# Substitutions in a nanobody designed against profilin

Target, profilin from Sordariomycetes: MSWQAYVDDSLVKSGHIDKAAIISVAGDSVWATSAGFTIKPEEMKNIANIVTGAAGASDKALAEGVHVGGERYVVFKSEDRSLYGRQGRTGILAVKTTQAILVGHYGEGVQAGNAAQTVEALADYLIKVGY

Starting nanobody, numbered sequentially along the chain: QVQLVESGGGLVQAGGTLKLSCAASGSLDLIFSLAWYRQAPGKQRELVASILFSDLTSYADSVKGRFTISKDNAENTLYLRMNSLKPEDTAVYYCKAELPISYGGGDYWGQGTQVTVSS

Predicted starting complex, target first:
């Protein structure tokens, strides 16, 4: 069992997430990612600050959006462990666990709610097994 | 660490139904994935069906619509209900469990149960 299997088998094979990554909760290392899905170091750190509740990070994200892979997403939810952003008909989801952050992208033709549920379900599972 | 014991195999006529069981020595709700594999004489072991912690299921094309994988967390048991059996379904069927990384991440296999489908 590898970290890549969580990305590939749980997230991407669901049909609700087209590319995803798992990063450290500190936002400083990539544990697994989909081919071609590259989150820049400053983007990872920003995501980590938001989902861990660093002072002012959530408010700034709601006001200014967030960048993932150089693309800007308008944030429509930043609450507790979860950050949801949208770019047209596509979007990004970041959900914190105890030791990791799950980052999922959904493409056109996918319901954002199904994509969010998919990522949130894996987050719950990882917390349950100690991550 | 995890022991898996299959049962429910046997001889059945083509068109018949069997239900395989796989009893686990531990709780199924922590296991990342459970699967049934089969191996016919002279062939490689192949994936038949799988079920994830999230209840997401997947089936080999050769069994879609005929086989149903399920699990019962209260009984710590994985099932495979096989309908409309064909002679080409004849094989030894194996149960597999895949543990999360935090539990060593290993694959665990049962001893297998023989399914024989007569024409």
């Amino acid at each position: 069992m590898s970290w890549q299997a969580y990305v590939d088998d749980s997230l991407v094979k669901s049909g609700h997430i087209d590319k995803a990554a798992i990063i450290s909760v500190a936002g400083d290392s990539v544990w697994a990612t989909s081919a071609g899905f590259t989150i820049k170091p400053e983007e990872m750190k920003n995501i980590a600050n938001i989902v861990t509740g660093a002072a002012g990070a959530s408010d700034k994200a709601l006001a200014e959006g967030v960048h993932v892979g150089g693309e800007r997403y308008v944030v429509f939810k930043s609450e507790d462990r979860s950050l949801y952003g949208r770019q047209g008909r596509t979007g990004i989801l970041a959900v914190k666990t105890t030791q990791a952050i799950l980052v999922g992208h959904y493409g056109e033709g996918v319901q954002a709610g199904n994509a969010a549920q998919t990522v949130e379900a894996l987050a719950d599972y990882l917390i349950k097994v100690g991550y | 660490q995890v022991q898996l014991v299959e049962s429910g195999g046997g001889l059945v006529q083509a068109g018949g139904t069997l239900k395989l069981s796989c009893a686990a020595s531990g709780s199924l709700d922590l296991i990342f994935s459970l699967a049934w594999y089969r191996q016919a004489p002279g062939k490689q072991r192949e994936l038949v069906a799988s079920i994830l912690f999230s209840d997401l299921t997947s089936y080999a094309d050769s069994v879609k619509g005929r086989f149903t994988i399920s699990k019962d967390n209260a009984e710590n048991t994985l099932y495979l209900r096989m309908n409309s059996l064909k002679p080409e379904d004849t094989a030894v069927y194996y149960c597999k469990a895949e543990l999360p990384i935090s539990y060593g991440g290993g694959d665990y296999w049962g001893q297998g149960t023989q399914v024989t489908v007569s024409s």

Nothing here is measured: all structures and effects on binding are a model's predictions.

## F32W

Problem: Is this binder improved by F32W?

Solution: It appears not; predicted binding worsens. The binder's Phe32, in CDR1, rests against target Met1, Tyr6, Asp9, Ser10 and Tyr125, and its backbone hydrogen-bonds to Tyr125. With tryptophan, the nanobody cannot be placed reliably, perhaps because the larger ring overfills this space. The starting design remains the template, the best design so far, on which each mutant is built.

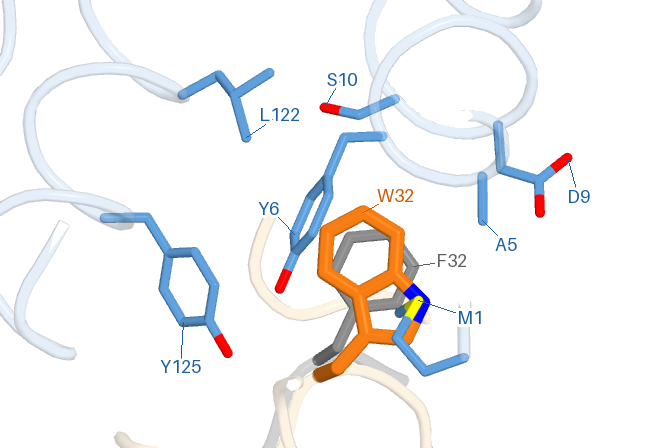
F32W near target Met1, Tyr6 and Tyr125, with the old side chain gray, the new one orange and target residues blue. These views use one predicted model apiece and draw its polar contacts as dashes; the discussion ignores those that don't recur across predictions.

## D29H/I31Y/L52R/P100F

Problem: Would D29H/I31Y/L52R/P100F make the binder better?

Solution: Probably not; predicted binding is far worse. In the template, Asp29 bonds through its backbone to target Lys128, and Pro100 meets target Val129. Binder Ile31 grazes target Tyr125, while binder Leu52 grazes target Asp9 and Ser10. The mutant has no dependable binding position. Added bulk across all three loops may be responsible, but no single substitution can be blamed.

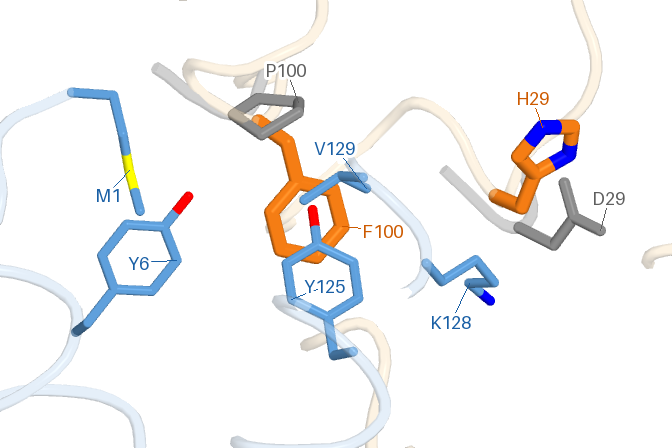
P100F and D29H laid onto the template's pose, near target Tyr125, Lys128 and Val129.

## D29S

Problem: Is the D29S mutant worse at binding than the template?

Solution: No, it is predicted to be better. Both residues at this CDR1 position make a backbone hydrogen bond to target Lys128, so the contacts do not explain the gain. An acid near a lysine might seem ideal, but a backbone bond needs no side-chain charge. The template now carries D29S.

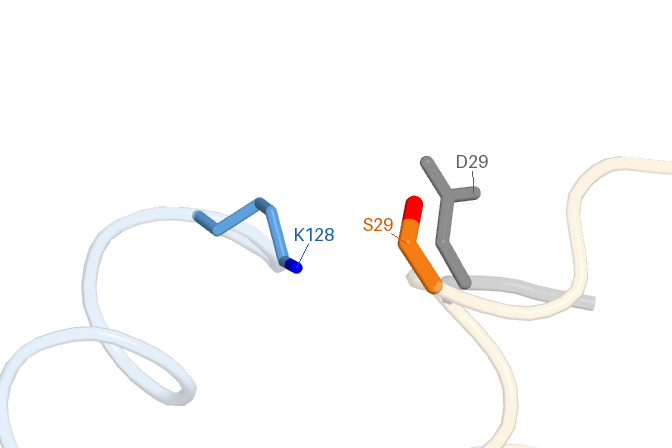
D29S beside target Lys128.

## S29N

Problem: What happens to binding in the S29N mutant?

Solution: It is predicted to go down. The backbone bond to target Lys128 survives, but binder Phe53 loses contact with target Ser10. Asparagine is neutral and about as large as aspartate, and both trail serine, suggesting that size or shape matters more here than charge. Ser29 stays.

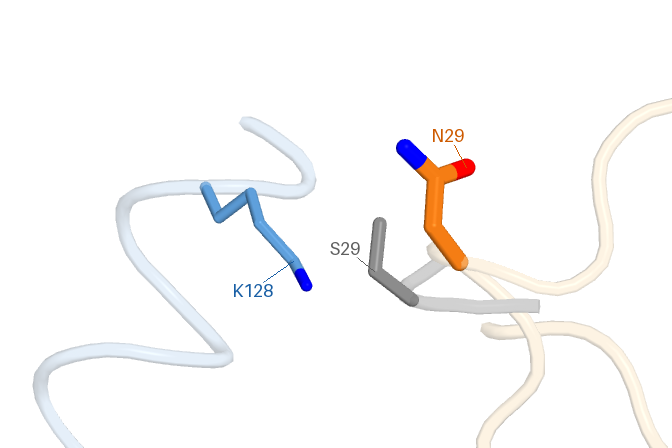
S29N beside target Lys128.

## E98R

Problem: Compared with the template, does E98R have improved binding to the target?

Solution: Yes, predicted binding improves. Like the glutamate it replaces, Arg98 in CDR3 lies against target Met1. The new contacts arise nearby: binder Pro100 reaches target Tyr125, and the backbone of binder Ile101 hydrogen-bonds to target Tyr6. The longer, positive side chain may help the loop settle against these tyrosines. E98R joins the template.

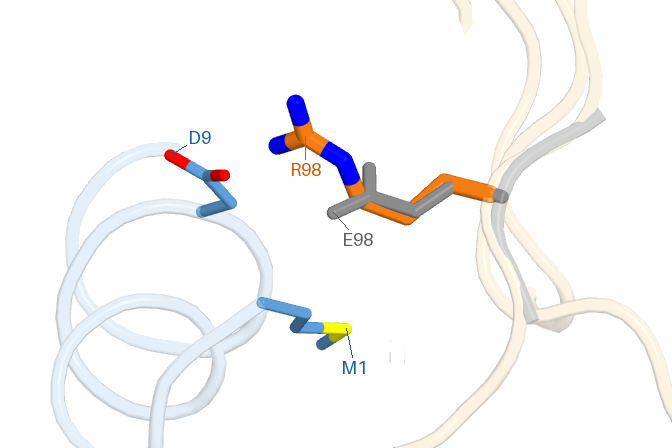
E98R with target Met1 and Asp9.

## S102M

Problem: Evaluate S102M: better binder, worse binder, or equivalent?

Solution: A far worse binder is predicted. Ser102 in CDR3 hydrogen-bonds to the backbone of target Val129 and touches target Tyr131. Methionine contacts both residues without that bond, and binder Pro100 loses target Tyr125. The missing bond need not be the cause, since a long side chain may simply push the loop out of place. The template is unchanged.

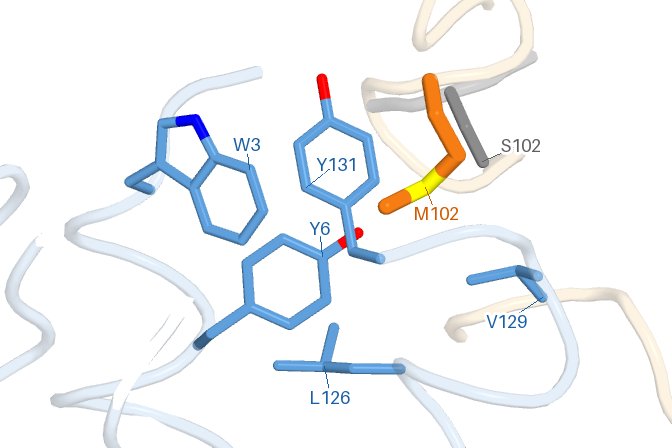
S102M near target Trp3, Val129 and Tyr131.

## S29A

Problem: Is this binder improved by S29A?

Solution: It appears not; predicted binding is about the same. Alanine keeps the backbone bond to target Lys128, and binder Ile101 gains contact with target Tyr131. The serine hydroxyl thus seems dispensable, which fits a preference for a small residue here. The template keeps Ser29.

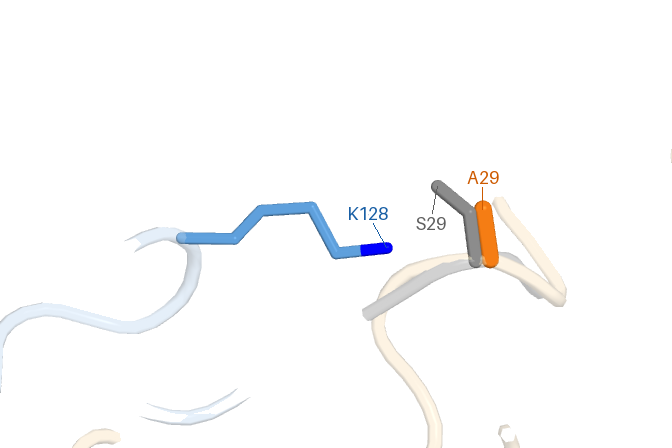
S29A beside target Lys128.

## L30M/L52F/P100F/G105W

Problem: Would L30M/L52F/P100F/G105W make the binder better?

Solution: Probably not; it looks far worse in the prediction. The template's Leu30 leans on target Lys128 and bonds through its backbone to target Tyr125, while its Leu52 brushes target Asp9 and Ser10. Binder Pro100 covers target Tyr125 and Val129, and binder Gly105 shares a backbone-to-backbone hydrogen bond with target Met1. The mutant's placement is uncertain, and it is set aside. Three new aromatic rings may crowd the interface, though their effects cannot be separated.

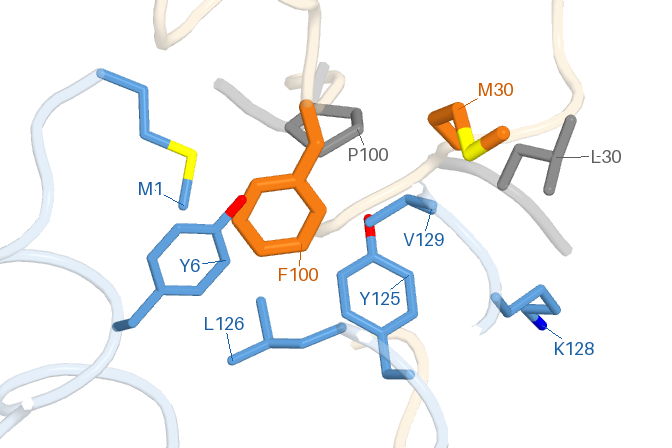
P100F and L30M laid onto the template's pose, near target Tyr125, Lys128 and Val129.

## I31G

Problem: Is the I31G mutant worse at binding than the template?

Solution: Yes, it is predicted to be far worse. Isoleucine and glycine alike only graze target Tyr125, but the binder's neighboring Leu30 no longer rests on target Lys128. Glycine allows the backbone more freedom, so a substantial side chain here may help hold CDR1 in shape. Ile31 stays.

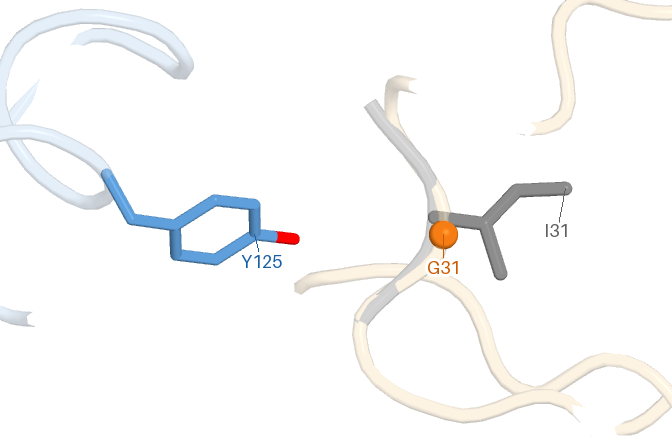
I31G beside target Tyr125.

## S102G

Problem: What happens to binding in the S102G mutant?

Solution: It is expected to go up. Glycine gives up the hydrogen bond to target Val129 and only skims target Tyr131. In exchange, binder Ile101 gains contact with that tyrosine, and binder Tyr103 with that valine. Glycine beats serine, which beats methionine, suggesting that less bulk here lets the neighbors approach the target. S102G enters the template.

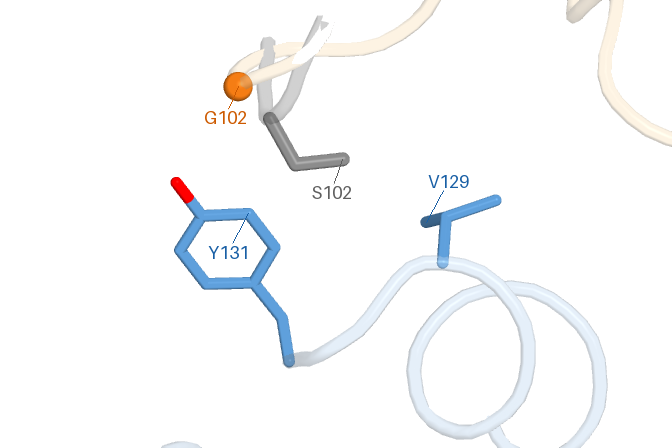
S102G with target Val129 and Tyr131.

## P100I/I101Q/G102N/Y103P

Problem: Compared with the template, does P100I/I101Q/G102N/Y103P have improved binding?

Solution: No, predicted binding declines sharply. The template's Ile101 nestles among target Met1, Ser2, Trp3, Tyr6 and Tyr131. Its Pro100 meets target Tyr125 and Val129, its Gly102 skims target Tyr131, and its Tyr103 lies on target Val129. No convincing complex emerges for the mutant, which is dropped. Polar glutamine may suit that largely hydrophobic patch poorly, and moving the proline may reshape CDR3, but neither effect is isolated.

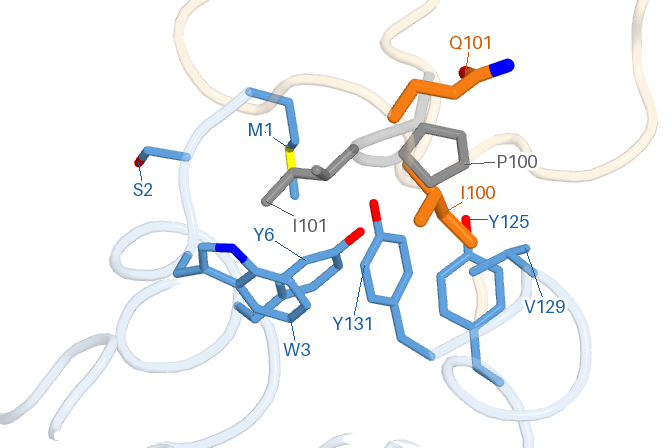
P100I and I101Q laid onto the template's pose, near target Trp3, Tyr6, Val129 and Tyr131.

## L52V

Problem: Evaluate L52V: better binder, worse binder, or equivalent?

Solution: The prediction is a much worse binder. In the current template, Leu52 of CDR2 sits against target Ser10; with valine, the nanobody has no reliable placement. One contact hardly explains so large a loss. Valine is shorter and branches closer to the backbone, so it may support the loop less well. Leu52 is kept.

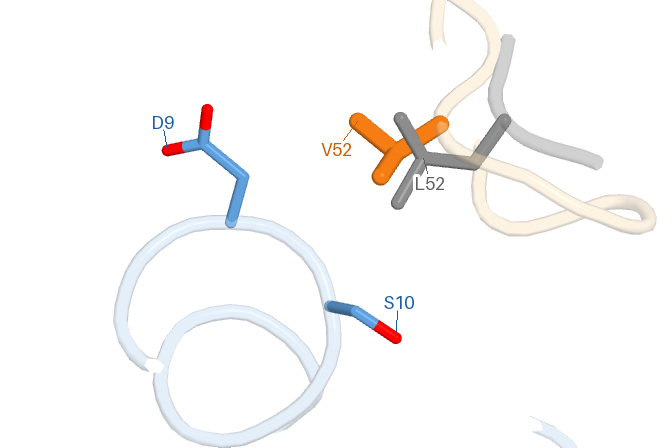
L52V laid onto the template's pose, near target Asp9 and Ser10.

## S54N

Problem: Is this binder improved by S54N?

Solution: It appears not; modelled binding hardly changes. Ser54 in CDR2 makes no lasting contact with the target, and asparagine only just reaches target Ser10. Exchanging small polar residues at the rim seems to matter little, and the template keeps serine.

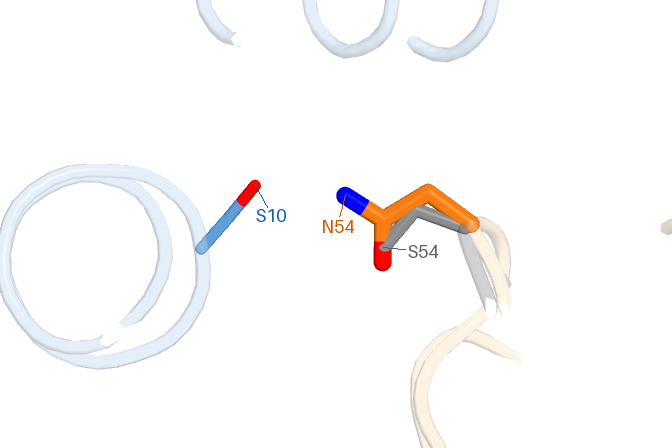
S54N beside target Ser10.

## F53L

Problem: Would F53L make the binder better?

Solution: Probably not; computed binding is far worse. Phe53 in CDR2 lies across Ala121, Leu122 and Tyr125 on a target helix. With leucine, the model cannot settle on a complex. Hydrophobicity alone seems insufficient, and this surface may need the reach and flat face of an aromatic ring. Phe53 stays.

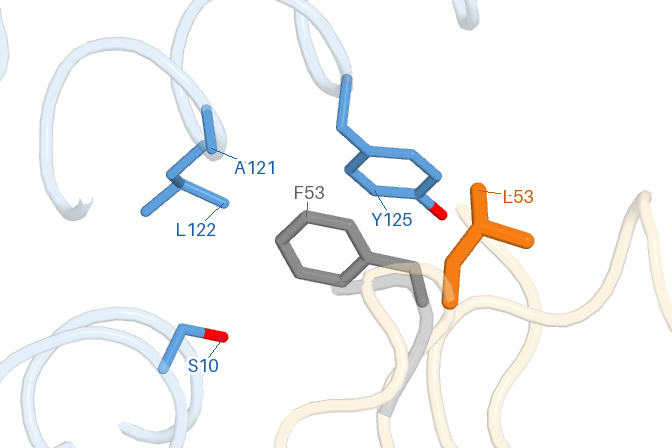
F53L near target Ala121, Leu122 and Tyr125.

## L28I/I31F/S54N/S58D

Problem: Is the L28I/I31F/S54N/S58D mutant worse at binding than the template?

Solution: No, it is predicted to be better, and it becomes the template. Binder positions 28 and 58 have no consistent target contact before or after. Phe31 grazes target Tyr125 as isoleucine does, and Asn54 adds faint contacts with target Ser10 and Ala121. These contacts do not explain the gain. S54N alone is about neutral, so the benefit presumably comes from the other substitutions or from the combination.

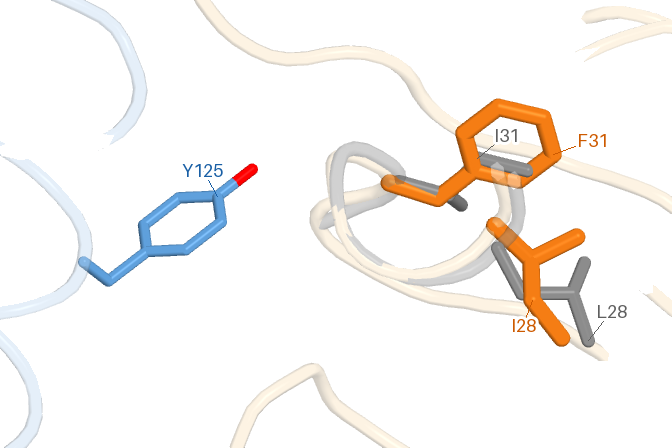
I31F and L28I with target Tyr125.

## The design with L28I/D29S/I31F/S54N/S58D/E98R/S102G

The best design overall, predicted to bind far better than the start, is: QVQLVESGGGLVQAGGTLKLSCAASGSISLFFSLAWYRQAPGKQRELVASILFNDLTDYADSVKGRFTISKDNAENTLYLRMNSLKPEDTAVYYCKARLPIGYGGGDYWGQGTQVTVSS

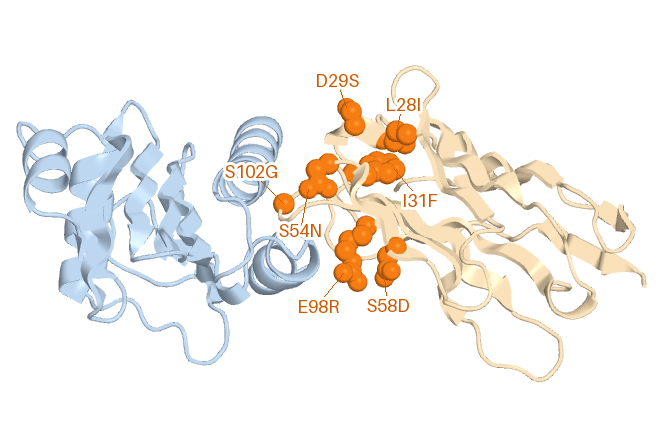
The final complex, with the target pale blue, the binder pale orange and side chains that differ from the start as orange spheres.

## What this profilin wants from a binder

The predictions favor hydrophobic side chains spread over the target's two terminal helices and the adjoining chain ends. In the confidently modelled final interface, binder Phe32 and Phe53 bridge the helices, both touching target Ser10 and Tyr125. Binder Ile101 fills the patch around target Trp3, Tyr6 and Tyr131, while binder Pro100 and Tyr103 cover target Val129. The binder's Leu30, Leu52 and Leu56 add contacts with target Lys128, Ser10 and Ser14, respectively. Backbone hydrogen bonds tie CDR1 to target Tyr125 and Lys128, and CDR3 to target Tyr6.

Around this core, the predictions favor serine or alanine at binder position 29, a large hydrophobic residue at 31, arginine at 98 and glycine at 102. These positions may act mainly by shaping the loops, so a residue with little target contact is not necessarily free to change.

They disfavor tryptophan at 32, valine at 52 and leucine at 53, however conservative those substitutions look, as well as glycine at 31 and bulk at 102. Every mutant that replaces Pro100 also fares far worse, although always alongside other substitutions, so keeping that proline is a sensible precaution.